# Fitting a minibinder to a FeoA-like domain

How does a small protein hold a surface that is partly oily and partly charged? This site on a ferrous iron transporter FeoA-like domain-containing protein mixes leucine, methionine and tyrosine with arginine and glutamate. Burying nonpolar groups is generally favorable, but polar groups stripped of water need new partners.

Target sequence: MKMSDLAVNQQARVLAFAGGDTSYCQQLMAMGMLPNTVFTVLRVAPLGDPIEIDIRGMTLCLRKREANCFIIEAC

Starting binder, 83 residues: GPPPIIITHFIAPDGSKFLPYRERDLSPEKTRILKDEVWDLFVSLAADPDLTAEEARRRGERAARRLRAKGVPVEFVLIELPQ

Here is the predicted structure of the unmutated complex.
Amino acid sequence: MKMSDLAVNQQARVLAFAGGDTSYCQQLMAMGMLPNTVFTVLRVAPLGDPIEIDIRGMTLCLRKREANCFIIEAC
Amino acid sequence: GPPPIIITHFIAPDGSKFLPYRERDLSPEKTRILKDEVWDLFVSLAADPDLTAEEARRRGERAARRLRAKGVPVEFVLIELPQ
Repeated sequence: MKMSDLAVNQQARVLAFAGGDTSYCQQLMAMGMLPNTVFTVLRVAPLGDPIEIDIRGMTLCLRKREANCFIIEAC
Repeated sequence: GPPPIIITHFIAPDGSKFLPYRERDLSPEKTRILKDEVWDLFVSLAADPDLTAEEARRRGERAARRLRAKGVPVEFVLIELPQ
């Protein structure tokens, strides 16, 4: 499933990166967006973009297009 | 001293991508100020269907200036990705 399918306060796990720019992926991975990492959705704007998450004790704010490059599963 | 906090902003030639911010070593109040400024910035970028990299950079730089004026030591970083 995609991150945009999640609701506020929903917890999920990163499964994989589905594609896109390698440099962007590397920066997100360096900040903790790694396979098997659990995150929680904190805020979702009314139009579904941006999405704010808590991951590994950090707050990341993601554009929907970038957030949906990750394959995730609900926990 | 604490490491600098970087607001990272990725812009593809065909649209805007924005890398989220790293936050740590701030008081709870300054953390809240930072999160709200970053959120407001990203909402404004998402609401603009004609957004250019130049305009996204200008908005990110203005947000960084407001944050520094409020005592939040950040730099805005824009990384454009190839198509």

All structures and binding effects here are computed, not measured. Each mutant carries swaps in the binder and is compared with the baseline, the best design so far.

## 1. Lys17→Leu and Trp39→Lys

If the binder receives these swaps, it is predicted to bind far less strongly. In the baseline, binder Lys17 has no stable contact, while Trp39 lies against target Arg43, Val44, Ala45, Pro50, Glu52 and Cys61. The mutant cannot be placed reliably. Trading a broad ring for a positive charge near target Arg43 is the likelier cause, though neither swap is tested alone.

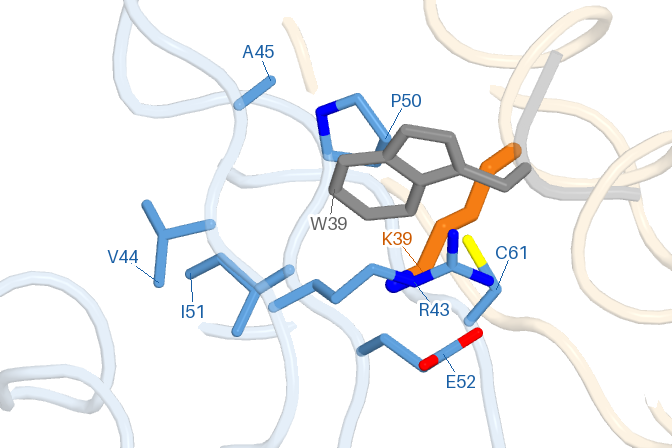
Trp39→Lys laid onto the earlier pose, with the old side chain gray, the new one orange, and target residues including Arg43, Pro50 and Glu52 blue. Here and below, any dashes link polar atoms that lie close in one sampled model; the description keeps to bonds found in a majority of the models.

## 2. Arg22→Met and Asp36→Trp

The complex with this mutant is likely far looser than the baseline's. Binder Asp36 forms a salt bridge with target Arg43, whereas binder Arg22 has no regular partner. No dependable pose emerges, but tryptophan cannot form that ion pair, which may explain the loss.

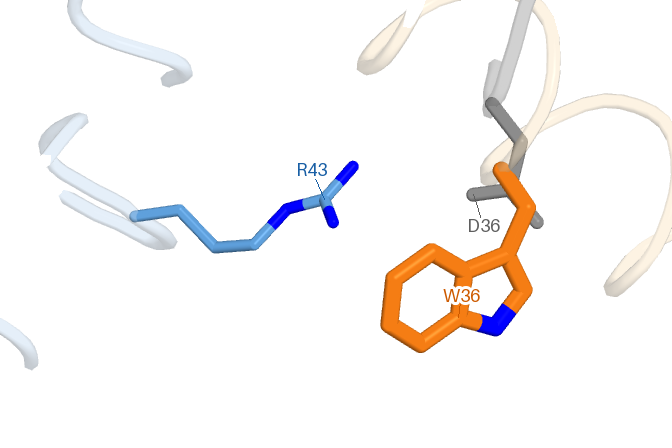
Asp36→Trp beside target Arg43.

## 3. Phe10→Asp and Ala46→Lys

This form of the binder is predicted to grip less tightly. Its placement is uncertain. Binder Ala46 rests against target Asp49 in the baseline, and lysine may be too long there despite its complementary charge. Binder Phe10 has no lasting target contact, but aspartate could destabilize its strand.

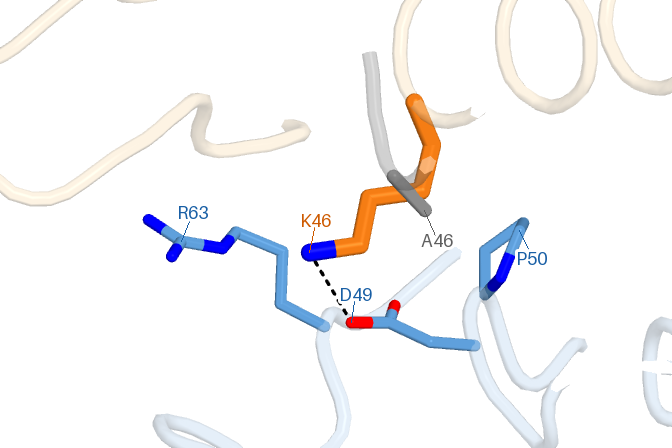
Ala46→Lys near target Asp49, Pro50 and Arg63.

## 4. Phe18→Ile and Phe42→Trp

For this pair, the computed outcome is a binder on par with the baseline. Unlike the phenylalanine it replaces, Ile18 settles against target Tyr24, Gln27, Leu28 and Met31. Binder Trp42 keeps the old contacts with target Pro50, Cys61, Leu62 and Arg63, while binder Trp39 loses target Cys61. The added contacts bring no clear benefit, so the starting design remains the baseline.

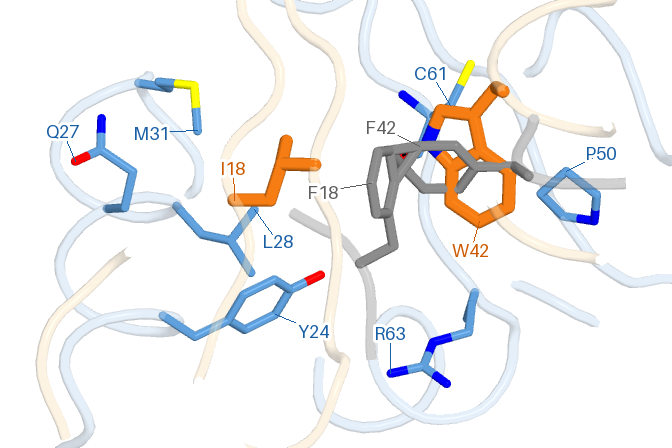
Phe18→Ile and Phe42→Trp with target residues including Tyr24, Met31, Pro50 and Cys61.

## 5. Pro4→His and Ile6→Ala

The binder bearing these swaps is expected to stick far better than the baseline. Neither original residue holds the target steadily. In a shifted pose, His4 lies against target Arg63, Arg65 and Glu66, hydrogen-bonding to the glutamate, and Ala6 meets target Tyr24. The backbone of binder Ile5 also bonds to target Arg63.

A polar ring and a smaller neighbor may together allow a better seating, though their contributions cannot be separated. Both swaps carry forward.

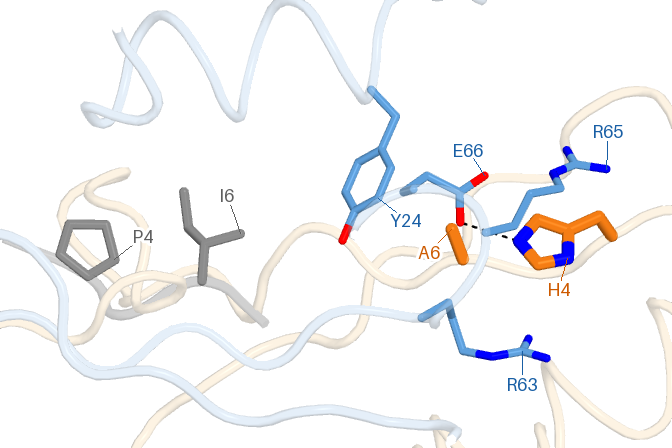
Pro4→His and Ile6→Ala, with the old binder laid onto the new pose, near target Tyr24, Arg63, Arg65 and Glu66.

## 6. Asp36→Trp and Ala46→Glu

With these swaps in place, predicted binding is far weaker than the baseline's. No trustworthy pose results. Tryptophan again removes the salt bridge to target Arg43. Binder Ala46 now touches target Asp49 and Arg63, so glutamate could crowd that spot or repel the aspartate. Either swap could be responsible.

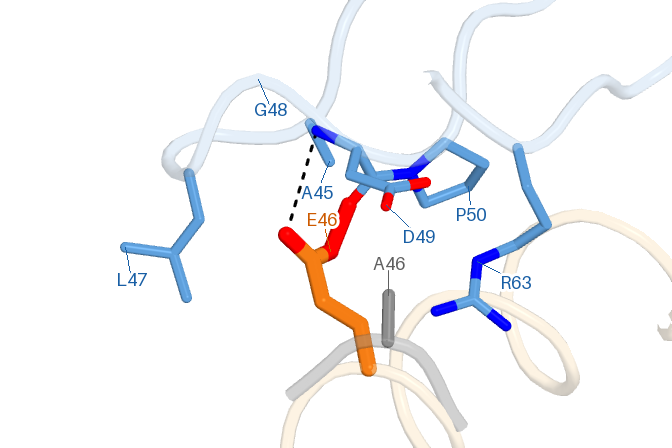
Ala46→Glu with target residues including Asp49, Pro50 and Arg63.

## 7. Pro20→Thr

If Pro20 becomes threonine, the binder is predicted to bind far more strongly. The proline touches target Met31 and Met58; threonine keeps the first contact and hydrogen-bonds to the backbone of target Thr59. The pose shifts again: binder Phe10 reaches target Gln27 and binder Ser16 reaches target Tyr24, while binder His4 gives up its recent contacts.

Proline lacks a backbone NH and fits strands poorly, whereas threonine favors them. A more regular binder strand plausibly pairs better with the target's. This mutant becomes the baseline.

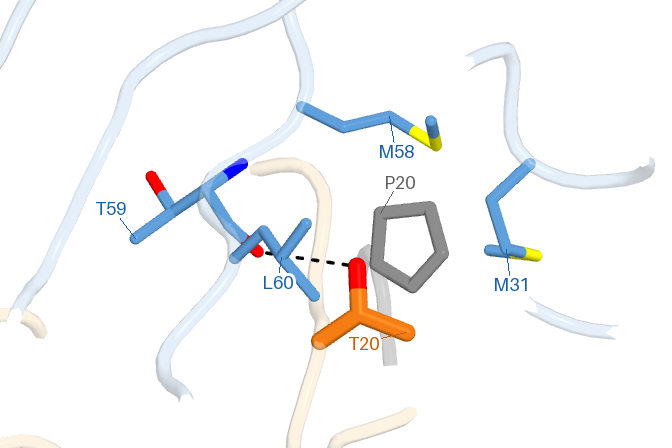
Pro20→Thr beside target Met31, Met58, Thr59 and Leu60.

## 8. Val43→Ile

The complex carrying Val43→Ile is likely about as tight as the baseline's. Both branched, nonpolar side chains lean on target Pro50. The extra carbon seems to fit without adding much, and valine stays.

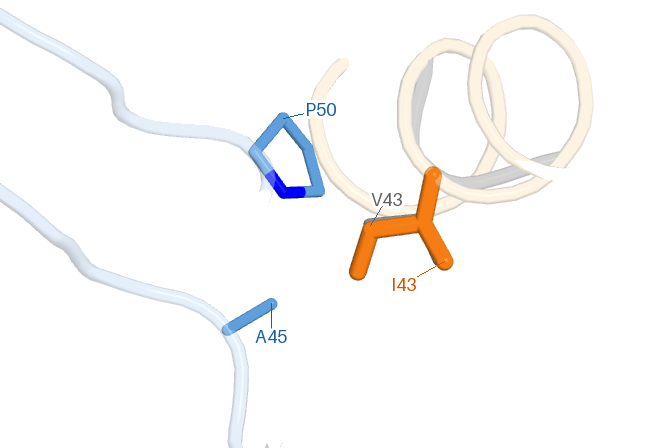
Val43→Ile near target Ala45 and Pro50.

## 9. Arg24→Val

The Arg24→Val form is modelled to grip about as tightly as the baseline. Neither residue in this binder loop engages the target consistently. A hydrogen bond between binder Lys35 and target Thr59 disappears at no evident cost. The swap is not kept.

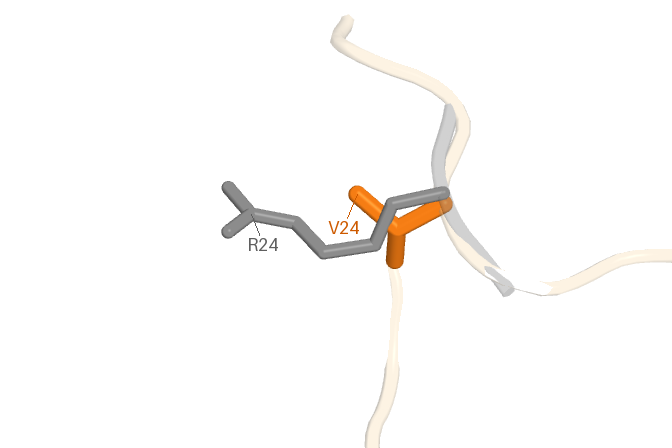
Arg24→Val, with no target residue close enough to draw.

## 10. Phe10→Tyr and Ser16→Ala

The prediction for this mutant is binding roughly level with the baseline. Tyr10 keeps the contact with target Gln27, adds a hydrogen bond to it and reaches target Met31. Ala16 still touches target Tyr24 and Glu66 but lacks serine's hydrogen bond to the glutamate. Gain and loss may cancel, or both may be small. The baseline stands.

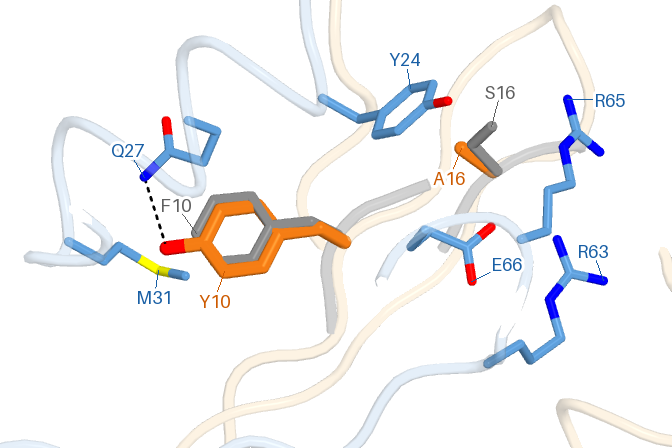
Phe10→Tyr and Ser16→Ala with target residues including Tyr24, Gln27, Met31 and Glu66.

## 11. Phe10→Tyr and Lys17→Pro

The binder bearing this pair is predicted to stick better than the baseline. Tyr10 again spans target Gln27 and Met31. Binder Lys17 holds a positive charge close to target Arg63; proline removes that charge while keeping both the contact and a backbone hydrogen bond to target Tyr24. Binder Ser16 gains a hydrogen bond to target Arg63, although binder Thr20 loses its bond to target Thr59.

Relief of repulsion is a reasonable explanation, but proline is not tested alone. Both swaps join the baseline.

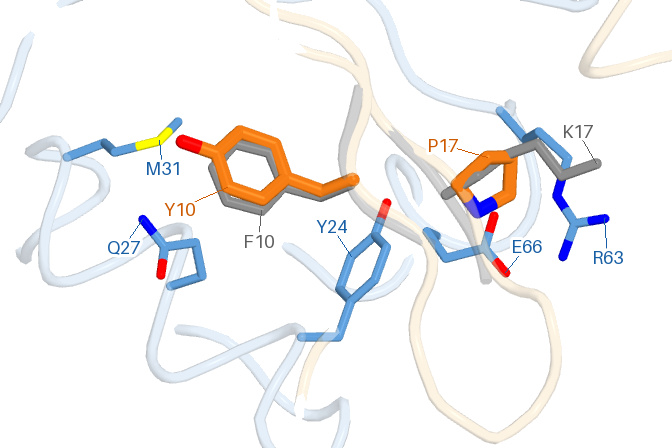
Phe10→Tyr and Lys17→Pro near target Tyr24, Gln27, Met31, Arg63 and Glu66.

## 12. Phe18→Lys

With Phe18→Lys in place, computed binding is far weaker. Binder Phe18, unengaged in the starting pose, now nestles among target Tyr24, Gln27, Leu28, Met31, Leu60 and Leu62. The mutant finds no convincing pose, probably because burying a charge in this largely nonpolar pocket is costly.

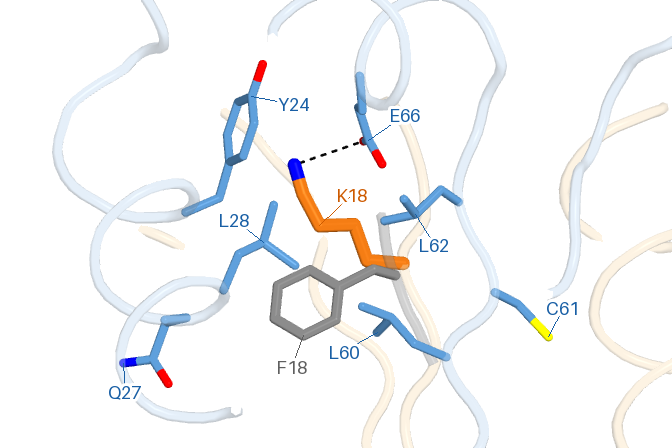
Phe18→Lys among target residues including Tyr24, Leu28, Leu60 and Leu62.

## 13. Leu19→His and Arg22→Gln

If these swaps are made, the binder is expected to bind far less strongly. His19 preserves leucine's main-chain hydrogen bond with target Cys61. Binder Arg22 bonds to the backbone of target Arg56 and Gly57 and lies against target Gly57 and Met58, whereas glutamine only grazes the glycine. Losing arginine's reach is the more visible explanation, although a cost from histidine cannot be excluded.

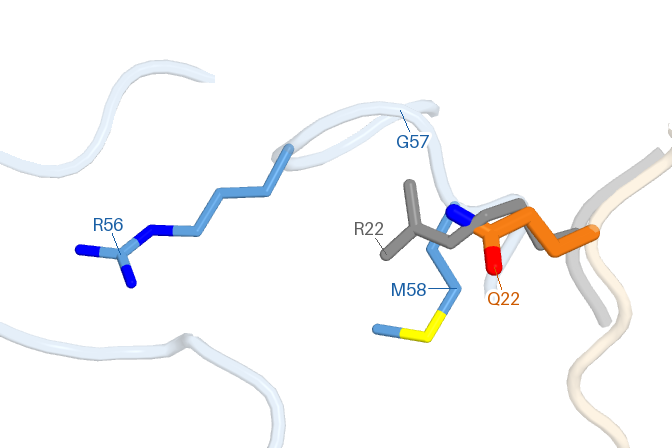
Arg22→Gln beside target Arg56, Gly57 and Met58.

## 14. Phe18→Pro and Gln83→Gly

The complex formed by this mutant is likely far looser than the baseline's. Pro18 keeps none of phenylalanine's pocket contacts, the pose moves, and binder Tyr10 and Ala12 lose their hold on the target helix. Binder position 83 has no persistent contact before or after. The vacated pocket, perhaps with a distorted strand, is therefore the probable cause.

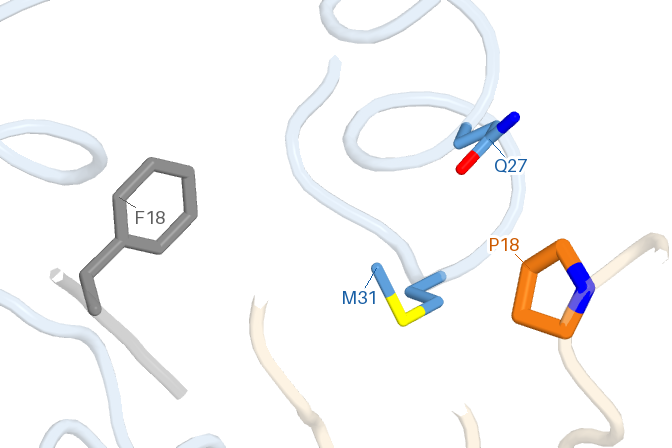
Phe18→Pro, with the old binder laid onto the new pose, near target Gln27 and Met31.

## 15. Gln83→Glu

The Gln83→Glu form is predicted to grip about as tightly as the baseline. The binder's terminal glutamine has no steady partner, and glutamate merely brushes target Ser23. A charge this peripheral apparently matters little, and glutamine stays.

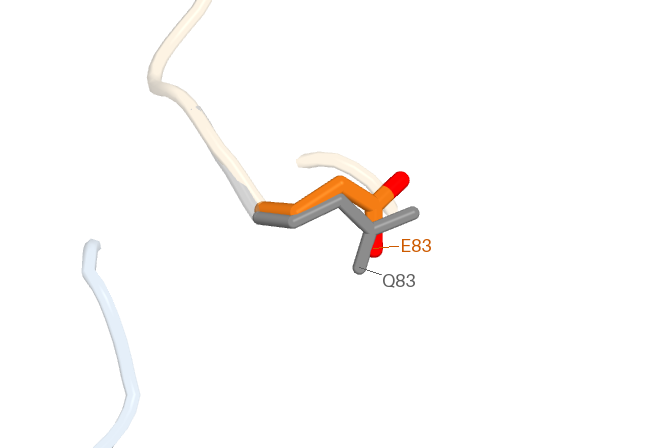
Gln83→Glu, with no target residue near enough to show.

## 16. Phe18→Met and Lys35→Ala

These swaps give a binder likely on par with the baseline. Met18 retains the pocket contacts except target Leu62, suggesting that a flexible nonpolar chain can stand in for the ring. Binder Lys35 only skims target Leu42, Arg43 and Thr59, and alanine's contacts are similarly faint. Neither swap is kept.

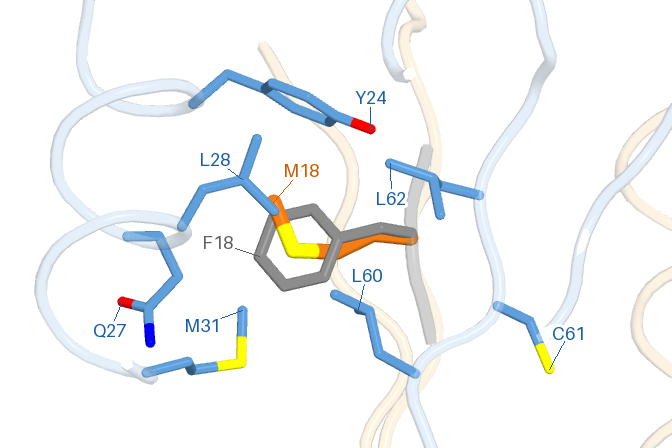
Phe18→Met among target residues including Tyr24, Leu28, Met31 and Leu60.

## What the target asks of a binder

The best design is mutant 11, predicted to bind far more strongly than the start. It carries Pro4→His, Ile6→Ala, Phe10→Tyr, Lys17→Pro and Pro20→Thr.

Final sequence: GPPHIAITHYIAPDGSPFLTYRERDLSPEKTRILKDEVWDLFVSLAADPDLTAEEARRRGERAARRLRAKGVPVEFVLIELPQ

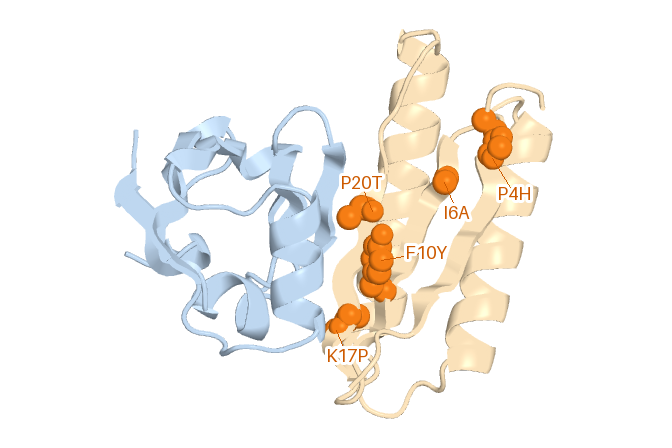
The final complex, with the target pale blue, the binder pale orange and side chains that differ from the start as orange spheres.

The predictions favor a binder strand paired with the target's, with binder Leu19 and Tyr21 bonding backbone to backbone with target Cys61 and Thr59. Along that strand, they prefer threonine to proline at 20 and a sizable nonpolar side chain at 18. Nearby, they favor the binder combination of Tyr10 against target Gln27 and Met31 with uncharged Pro17 beside target Arg63. Binder His4 and Ala6 arrive with a large predicted gain but have no steady contacts in the final pose, a reminder to reread contacts whenever a pose moves.

On the binder's helix, the favored design covers the region around target Pro50 with aromatic Trp39 and Phe42, plus valine or isoleucine at 43. Its polar anchors include binder Asp36, paired with target Arg43, and binder Arg22, reaching the backbone of target Arg56 and Gly57. Binder positions 24 and 83 appear tolerant.

The clearest thing to avoid is lysine in the pocket at binder position 18. With less certainty, because the swaps come in pairs, the predictions also disfavor proline at 18, lysine at 39, long charged side chains at 46, and giving up binder Asp36 or Arg22.